# Side-chain swaps in a minibinder against McbG

A leucine sits in a loop of the antibiotic resistance protein McbG, a hydrophobic spot in a site dotted with aspartates. This site is the target of a 71-residue minibinder. All structures and outcomes here come from structure prediction, and no binding has been measured.

Target sequence: MEYQNEEFEAETFKDTDLTDVSFKDSRFIDCDFENCNLSNVDLDNTKFQNIRFKSCKILGLDFSKCNDFILAFGFEDSFLSLSVFSNMNLENTDFTNCQIYDCDFVNTNLTNANFENSDLKNSLFKKSNLSFTSFKNAKNYDINPNENFLKKTVFSIPEVISLLDIYDIVLG

Starting binder: SEFPYSLEEIGQMRAPALDNLIRKHGKSEENIEIIREGVRQALANGYITEAEFKALMKKLEEALAAVRAAQ

Predicted structure:
Amino acid sequence: MEYQNEEFEAETFKDTDLTDVSFKDSRFIDCDFENCNLSNVDLDNTKFQNIRFKSCKILGLDFSKCNDFILAFGFEDSFLSLSVFSNMNLENTDFTNCQIYDCDFVNTNLTNANFENSDLKNSLFKKSNLSFTSFKNAKNYDINPNENFLKKTVFSIPEVISLLDIYDIVLG
Amino acid sequence: SEFPYSLEEIGQMRAPALDNLIRKHGKSEENIEIIREGVRQALANGYITEAEFKALMKKLEEALAAVRAAQ
């Protein structure tokens, strides 16, 4: 199946190995990716309009290369690693119940985004808007509150204590 | 130390992922050598250009220098 320079509407891609395919110049509208391997997919000028990734493996994707026209997607129950979300508007975006390892969220609008129940090991948040963003029951995040904008951002105890890691303090 | 990527996986990465990998895991000589070999394979496999290869190798040399300076 050819995935480059195509349009897909209301499609469900299920149990599919999409490793190394190119989505270049394609448009996906109201599509679901369920239990797919999207590792190393080329996203150059890809349009994602109302897309859900569920139970997917996503390694090495540069989402910042997507076309931002009516961009909307979300992730649930997925493994993401070495992927880039920098310089994007991801307001209201779901990253729920995910393993998000070694990902970059640099200069990203994450207002009202949802990272609930997610493991954020080695993922970078810098210069990002985290207003009303939920990290409820999330773990392994390393968020510098002086390098990101926090307003009514939701955290859980005891994981929220990691925000103090920038200070030379001892907790007893 | 838990380096979670296989050489085969690294050899199939594109340049932004390899750059991220160096930044996050290029913290020991062992990891740098594995990543260097993977970058060579990525070039051989056609996933990165010669220009990207040269830039990534420079970053690996800088990471190695930083590791040695911290010893």
């Amino acid at each position: 199946m050819e995935y480059q320079n195509e349009e897909f509407e209301a499609e469900t891609f299920k149990d599919t190995d999409l490793t190394d395919v190119s989505f270049k110049d394609s448009r996906f509208i109201d599509c679901d990716f369920e239990n797919c391997n999207l590792s190393n997919v080329d996203l150059d000028n890809t349009k994602f309009q109302n897309i859900r990734f569920k139970s997917c493996k996503i390694l090495g994707l540069d989402f910042s290369k997507c076309n931002d026209f009516i961009l909307a997607f979300g992730f649930e129950d997925s493994f993401l690693s070495l992927s880039v979300f920098s310089n994007m508007n991801l307001e209201n975006t779901d990253f729920t119940n995910c393993q998000i390892y070694d990902c970059d969220f640099v200069n990203t609008n994450l207002t009202n985004a949802n990272f609930e129940n997610s493991d954020l090991k080695n993922s970078l948040f810098k210069k990002s808007n985290l207003s009303f963003t939920s990290f409820k029951n999330a773990k392994n995040y390393d968020i510098n509150p002086n390098e990101n904008f926090l307003k009514k951002t939701v955290f859980s105890i005891p994981e929220v204590i990691s925000l103090l890691d920038i200070y030379d303090i001892v907790l007893g | 130390s838990e380096f979670p990527y296989s050489l085969e996986e690294i050899g199939q990465m594109r340049a932004p992922a390899l750059d991220n990998l160096i930044r996050k895991h290029g913290k020991s000589e062992e990891n740098i050598e594995i990543i260097r070999e993977g970058v060579r394979q990525a070039l051989a496999n056609g996933y990165i250009t010669e220009a990207e290869f040269k830039a990534l190798m420079k970053k690996l040399e800088e990471a190695l220098a930083a590791v040695r300076a911290a010893q």

That leucine is target L82, and binder residues Y5, M13, N20 and L21 gather around it. The binder's second helix runs from target G60 and D62 to D102 and D104, while its first helix and the following loop reach target K57 and N40. Each mutant is built on the best design so far, called the template, and compared with it.

## 1. R14->Q and H25->Y

With R14->Q and H25->Y, the mutant ranks worse. In the template, loop residue R14 hydrogen-bonds to the backbone of target N40, and H25 in helix 2 bonds to target D102. The mutant cannot be placed reliably, so contacts do not show which swap is responsible.

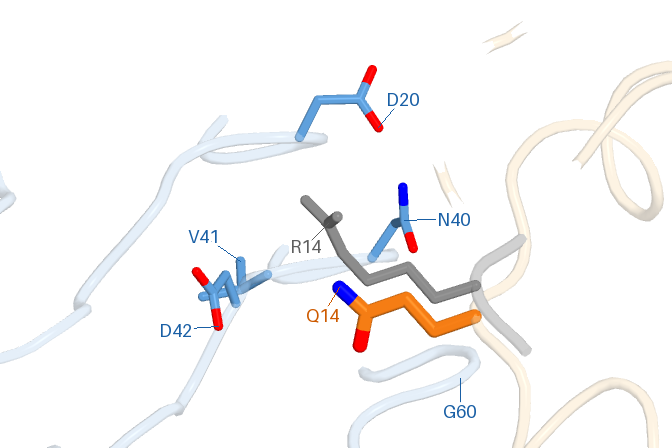
R14->Q near target D20, N40 and G60, with the old side chain gray, the new one orange and target residues blue. In every panel, a dashed line is a polar contact in that particular model; a bond that most other predictions lack is treated as absent in the text.

## 2. R14->F

R14->F alone lowers predicted affinity. No dependable pose emerges, but phenylalanine's side chain cannot replace arginine's hydrogen bond to the target N40 backbone, and it probably suits this polar corner poorly.

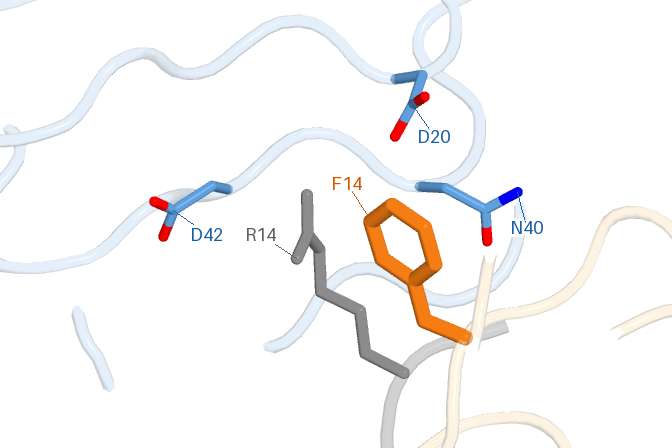
R14->F beside target D20, N40 and D42.

## 3. P16->V

The P16->V mutant is predicted to bind far more tightly and becomes the template. Early in helix 2, proline touches only target D62, whereas valine also reaches G60. Binder A17 now meets target L82, and K24 shifts a hydrogen bond from the backbone of target N122 to that of D102, although E9 loses its salt bridge to target K57. A small branched side chain may seat the whole helix better.

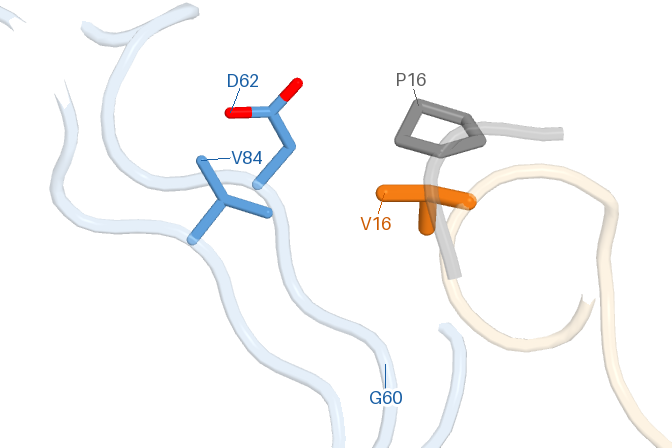
P16->V with target G60, D62 and V84.

## 4. A17->I

Predicted affinity is far lower with A17->I. Alanine in helix 2 rests against target L82, while isoleucine contacts G60 instead, and binder R14 loses the salt bridge it makes to target D20 in the template. The extra bulk probably shifts the binder where there is little room.

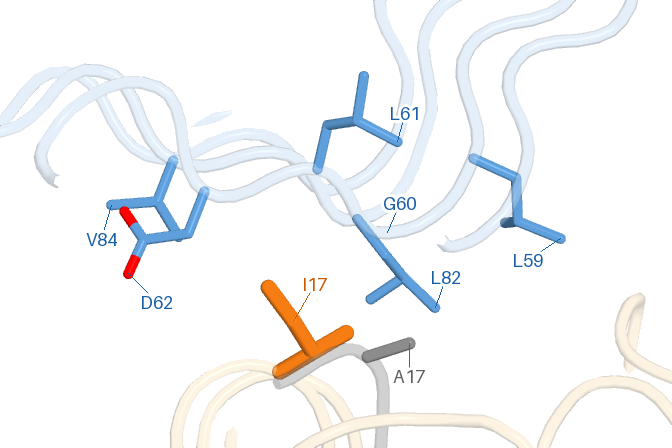
A17->I among target L59, G60 and L82.

## 5. Y5->R and L21->I

Together, Y5->R and L21->I rank far worse. Loop residue Y5 lies against target L82 and D102 and hydrogen-bonds to the latter. Arginine pairs with D102 and bonds to target S81, but leaves L82. In helix 2, I21 keeps the L82 contact, while K24 loses two bonds to the target backbone. New polar contacts may be poor compensation for the ring, though neither swap is isolated.

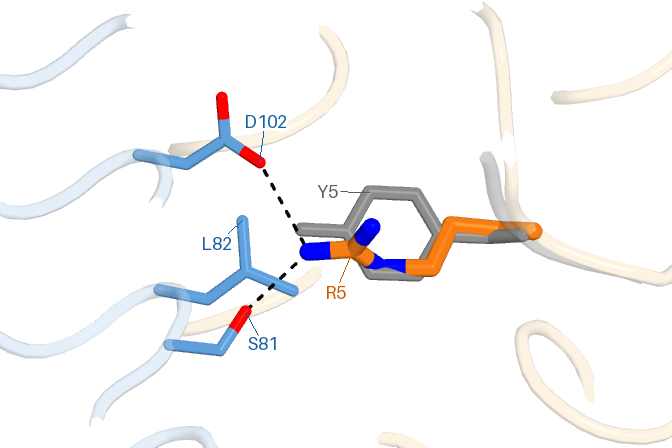
Y5->R with target S81, L82 and D102.

## 6. V16->F

V16->F is predicted to bind more weakly. The ring keeps valine's contacts with target G60 and D62 and adds L61 and V84, but neighboring binder A17 comes away from target L82. Although it touches more, the larger residue may prop the helix off the surface.

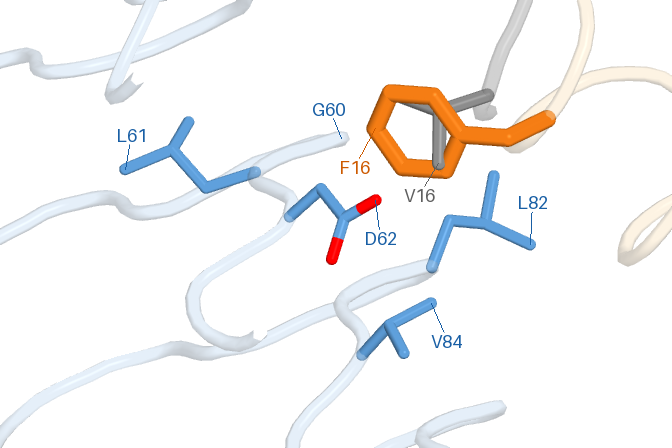
V16->F against target G60, L61, D62 and V84.

## 7. Y5->F and R14->S

The mutant carrying Y5->F and R14->S ranks worse. Lacking the hydroxyl, F5 stays on target L82 but loses D102. Serine hydrogen-bonds to target N40 yet gives up arginine's salt bridge to target D20, and binder Y47 also loses its bond to that aspartate. Either set of losses could explain the drop.

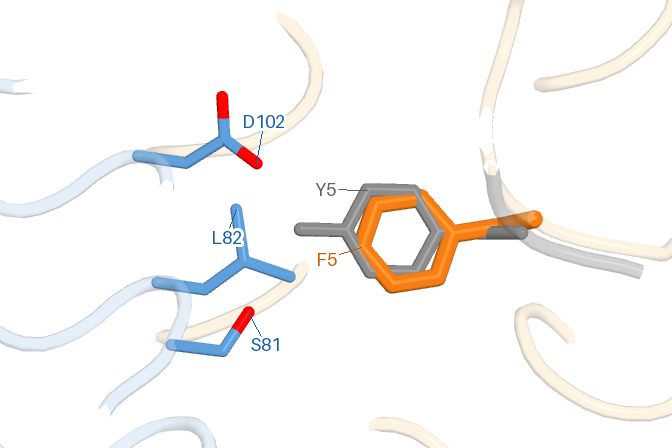
Y5->F near target S81, L82 and D102.

## 8. S6->P and R14->N

Predicted affinity is higher with S6->P and R14->N, and both enter the template. Asparagine forgoes the salt bridge to target D20, but bonds through its own backbone to target N40 and also bonds to the backbone of target G60. Binder E9 regains target K57. Position 6 makes no lasting contact before or after. Proline may stiffen its loop and asparagine may fit more snugly, but their contributions cannot be separated.

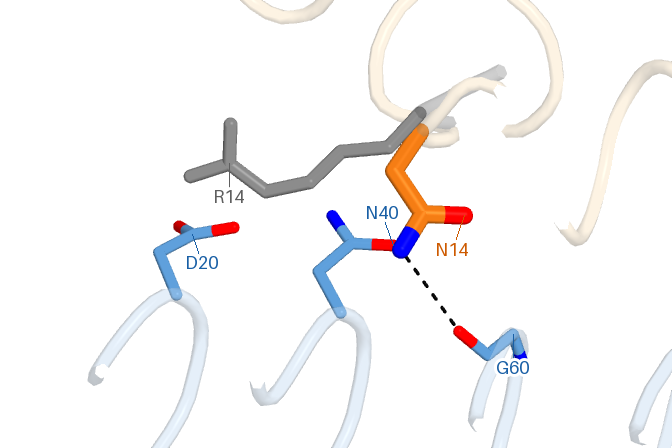
R14->N with target D20, N40 and G60.

## 9. V16->P and H25->Y

Combining V16->P with H25->Y gives far lower predicted affinity. Proline loses valine's hold on target G60 and D62. Tyrosine preserves histidine's contacts with target D102 and adds a hydrogen bond to target N122. Mutant 3 points to proline as the likely cause, without clearing tyrosine.

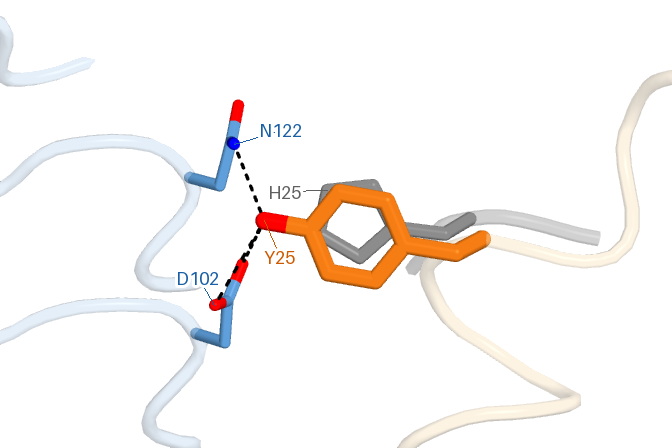
H25->Y beside target D102 and N122.

## 10. A17->Y and L21->H

A17->Y paired with L21->H ranks far worse. Both template residues lean on target L82 from helix 2, and the mutant has no trustworthy pose. Crowding by tyrosine and histidine's polarity beside a leucine are both plausible causes.

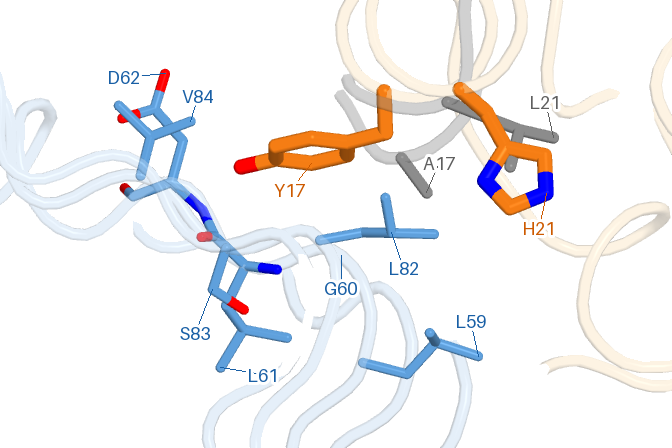
A17->Y and L21->H near target G60, L82 and V84.

## 11. Q12->A and Y47->L

Q12->A and Y47->L leave predicted affinity about the same, so the template stays. Position 12 in helix 1 bonds to target N40 through its backbone, which alanine does too. At loop position 47, tyrosine and leucine both merely graze target D20 and N40.

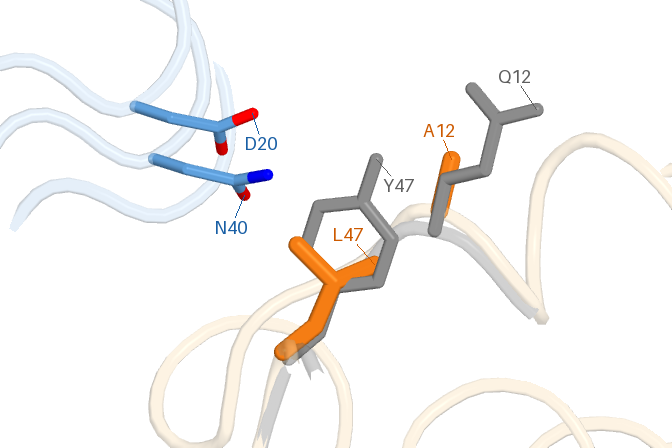
Q12->A and Y47->L with target D20 and N40.

## 12. E9->G and L21->H

With E9->G and L21->H, the design is predicted to bind far more weakly. Glycine removes the salt bridge to target K57 and may loosen helix 1, while histidine replaces a hydrophobic partner of target L82. The pose is too uncertain to read. Mutant 10 shares L21->H, which casts suspicion on it, but it is never tested alone.

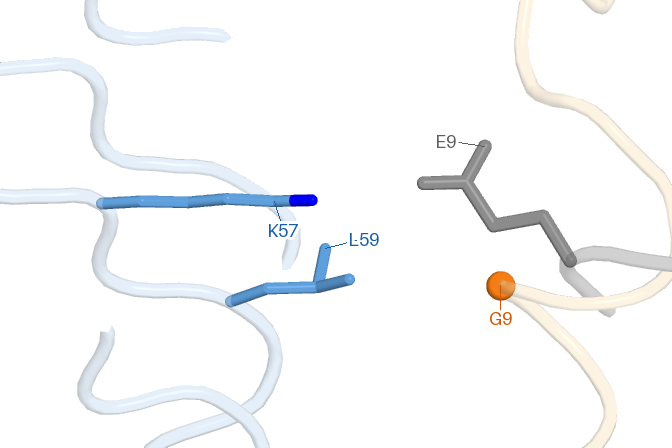
E9->G near target K57 and L59.

## 13. K24->M

K24->M ranks about level with the template and is not kept. Lysine in helix 2 forms a salt bridge with target D104 and bonds to the D102 backbone. Methionine instead lies along target D102, D104 and L124, and binder E9 loses its salt bridge. The new packing seems to offset the lost polar contacts.

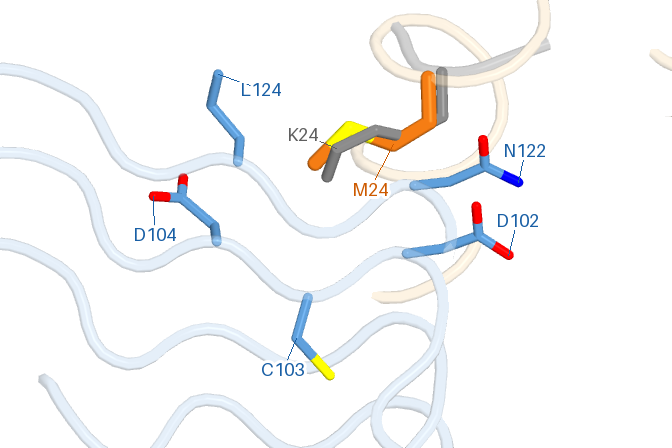
K24->M among target D102, D104, N122 and L124.

## 14. L21->M

Predicted affinity is essentially unchanged by L21->M, and the template keeps leucine. Methionine covers target L82 as leucine does, and binder M13 picks up target L59. A flexible hydrophobic side chain of similar size appears to serve equally well.

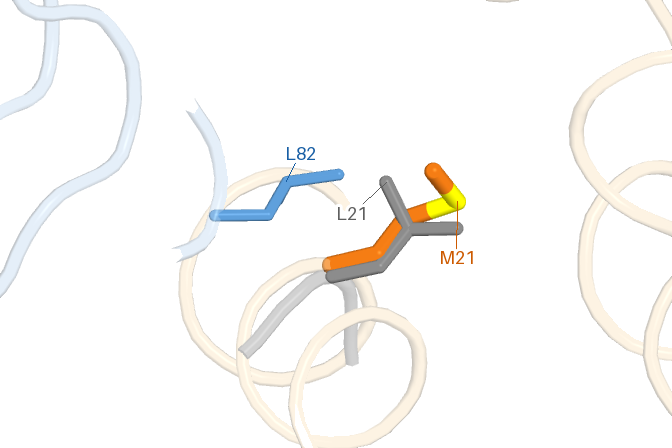
L21->M against target L82.

## 15. N20->K

The N20->K mutant ranks worse. Asparagine in helix 2 touches target L82. Lysine keeps that contact, reaches target V84 and forms a salt bridge with target D104. These gains do not explain the result, though binder R23 and K24 already engage D104, and a third positive charge may crowd them.

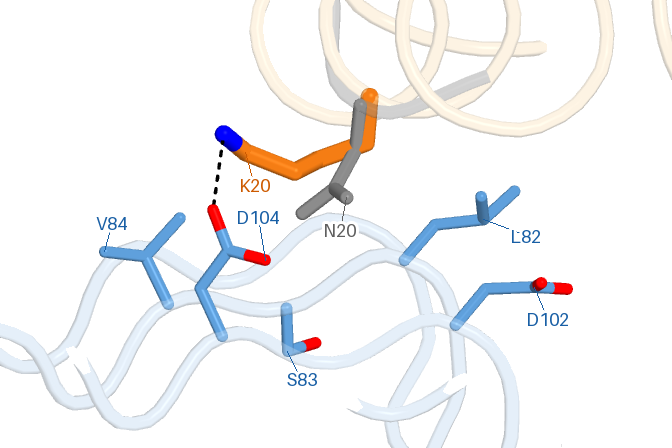
N20->K with target L82, V84 and D104.

## 16. F3->M and Y47->K

F3->M with Y47->K is predicted to bind more tightly, and both swaps carry forward. Where tyrosine only brushes the target, K47 forms a salt bridge with target D20. Loop position 3 has no persistent contact either way. The charge pair is the likelier explanation, but no mutant separates the two swaps.

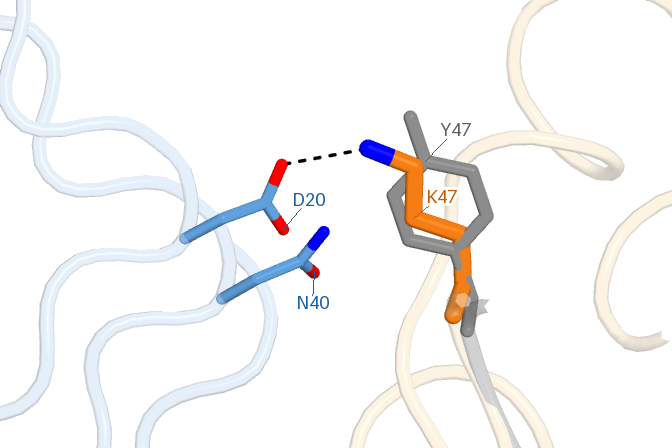
Y47->K beside target D20 and N40.

## 17. N14->L and H25->Q

N14->L plus H25->Q ranks far worse. In the template, N14 hydrogen-bonds with target N40 and G60, and H25 with target D102. Leucine has no polar side-chain group and glutamine lacks the ring, so both ends of the interface may suffer. Without a reliable pose, this remains conjecture.

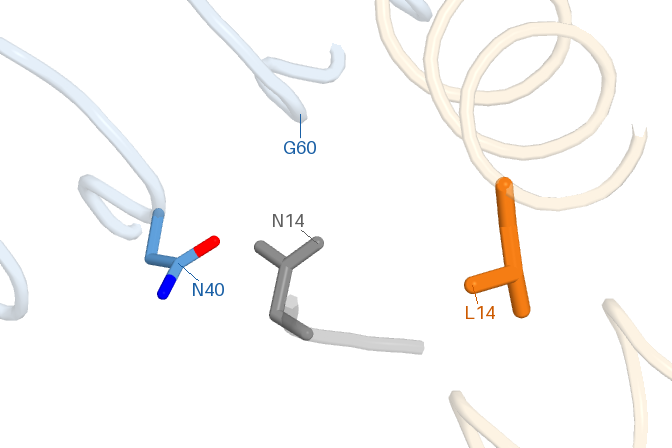
N14->L, laid onto the template's pose, near target N40 and G60.

## 18. K24->R

K24->R makes little difference to predicted affinity, and lysine stays. Arginine retains the contact with target D102 and the salt bridge to D104, while hydrogen bonding moves from the backbone of D102 to those of target C103 and N122. The two cations appear interchangeable here.

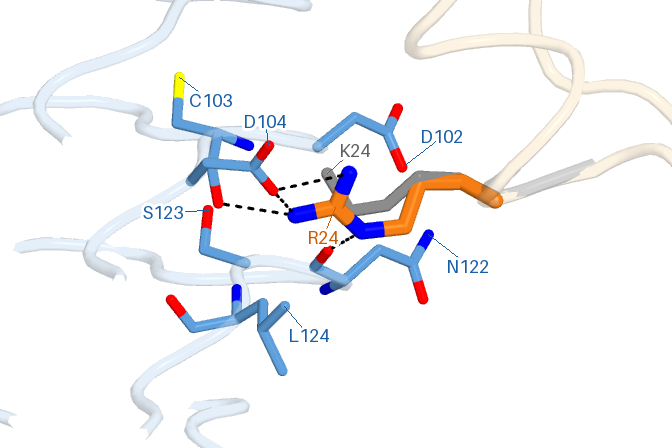
K24->R with target D102, C103, D104 and N122.

## The best design and what McbG wants

Mutant 16 is the best overall and ranks far better than the start. It carries F3->M, S6->P, R14->N, P16->V and Y47->K.

Final binder: SEMPYPLEEIGQMNAVALDNLIRKHGKSEENIEIIREGVRQALANGKITEAEFKALMKKLEEALAAVRAAQ

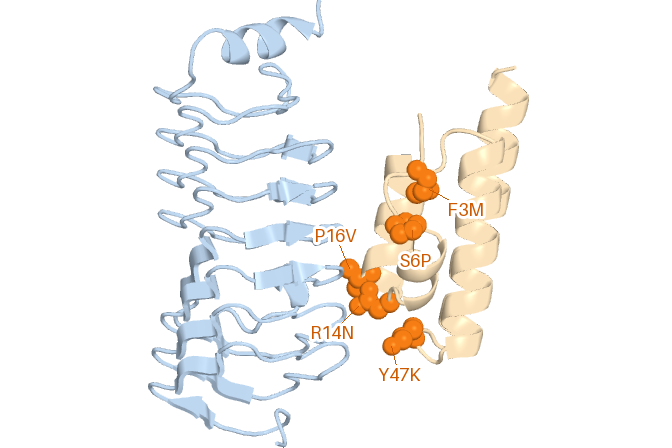
The final complex, with the target pale blue, the binder pale orange and side chains that differ from the start as orange spheres.

The predictions favor enclosing target L82 with binder Y5, M13, A17, N20 and L21. Tyrosine at 5 offers both a ring for that leucine and a hydroxyl for target D102. Position 17 does best small, and 21 accepts leucine or methionine. The clearest single gain is valine at 16, over target G60 and D62, where proline and phenylalanine both rank worse.

Around this center, the favored design has polar partners: N14 for target N40 and G60, H25 for target D102, and salt bridges from E9 to target K57, R23 to target D104 and K47 to target D20. Most evidence for these comes from paired swaps, and R23 is untested. Position 24 accepts the long side chains of lysine, arginine or methionine, while 12 contributes through its backbone.

The predictions argue against bulk at 17, lysine at 20 and phenylalanine at 14. Less certainly, they also disfavor leucine at 14, histidine at 21 and replacing the tyrosine at 5.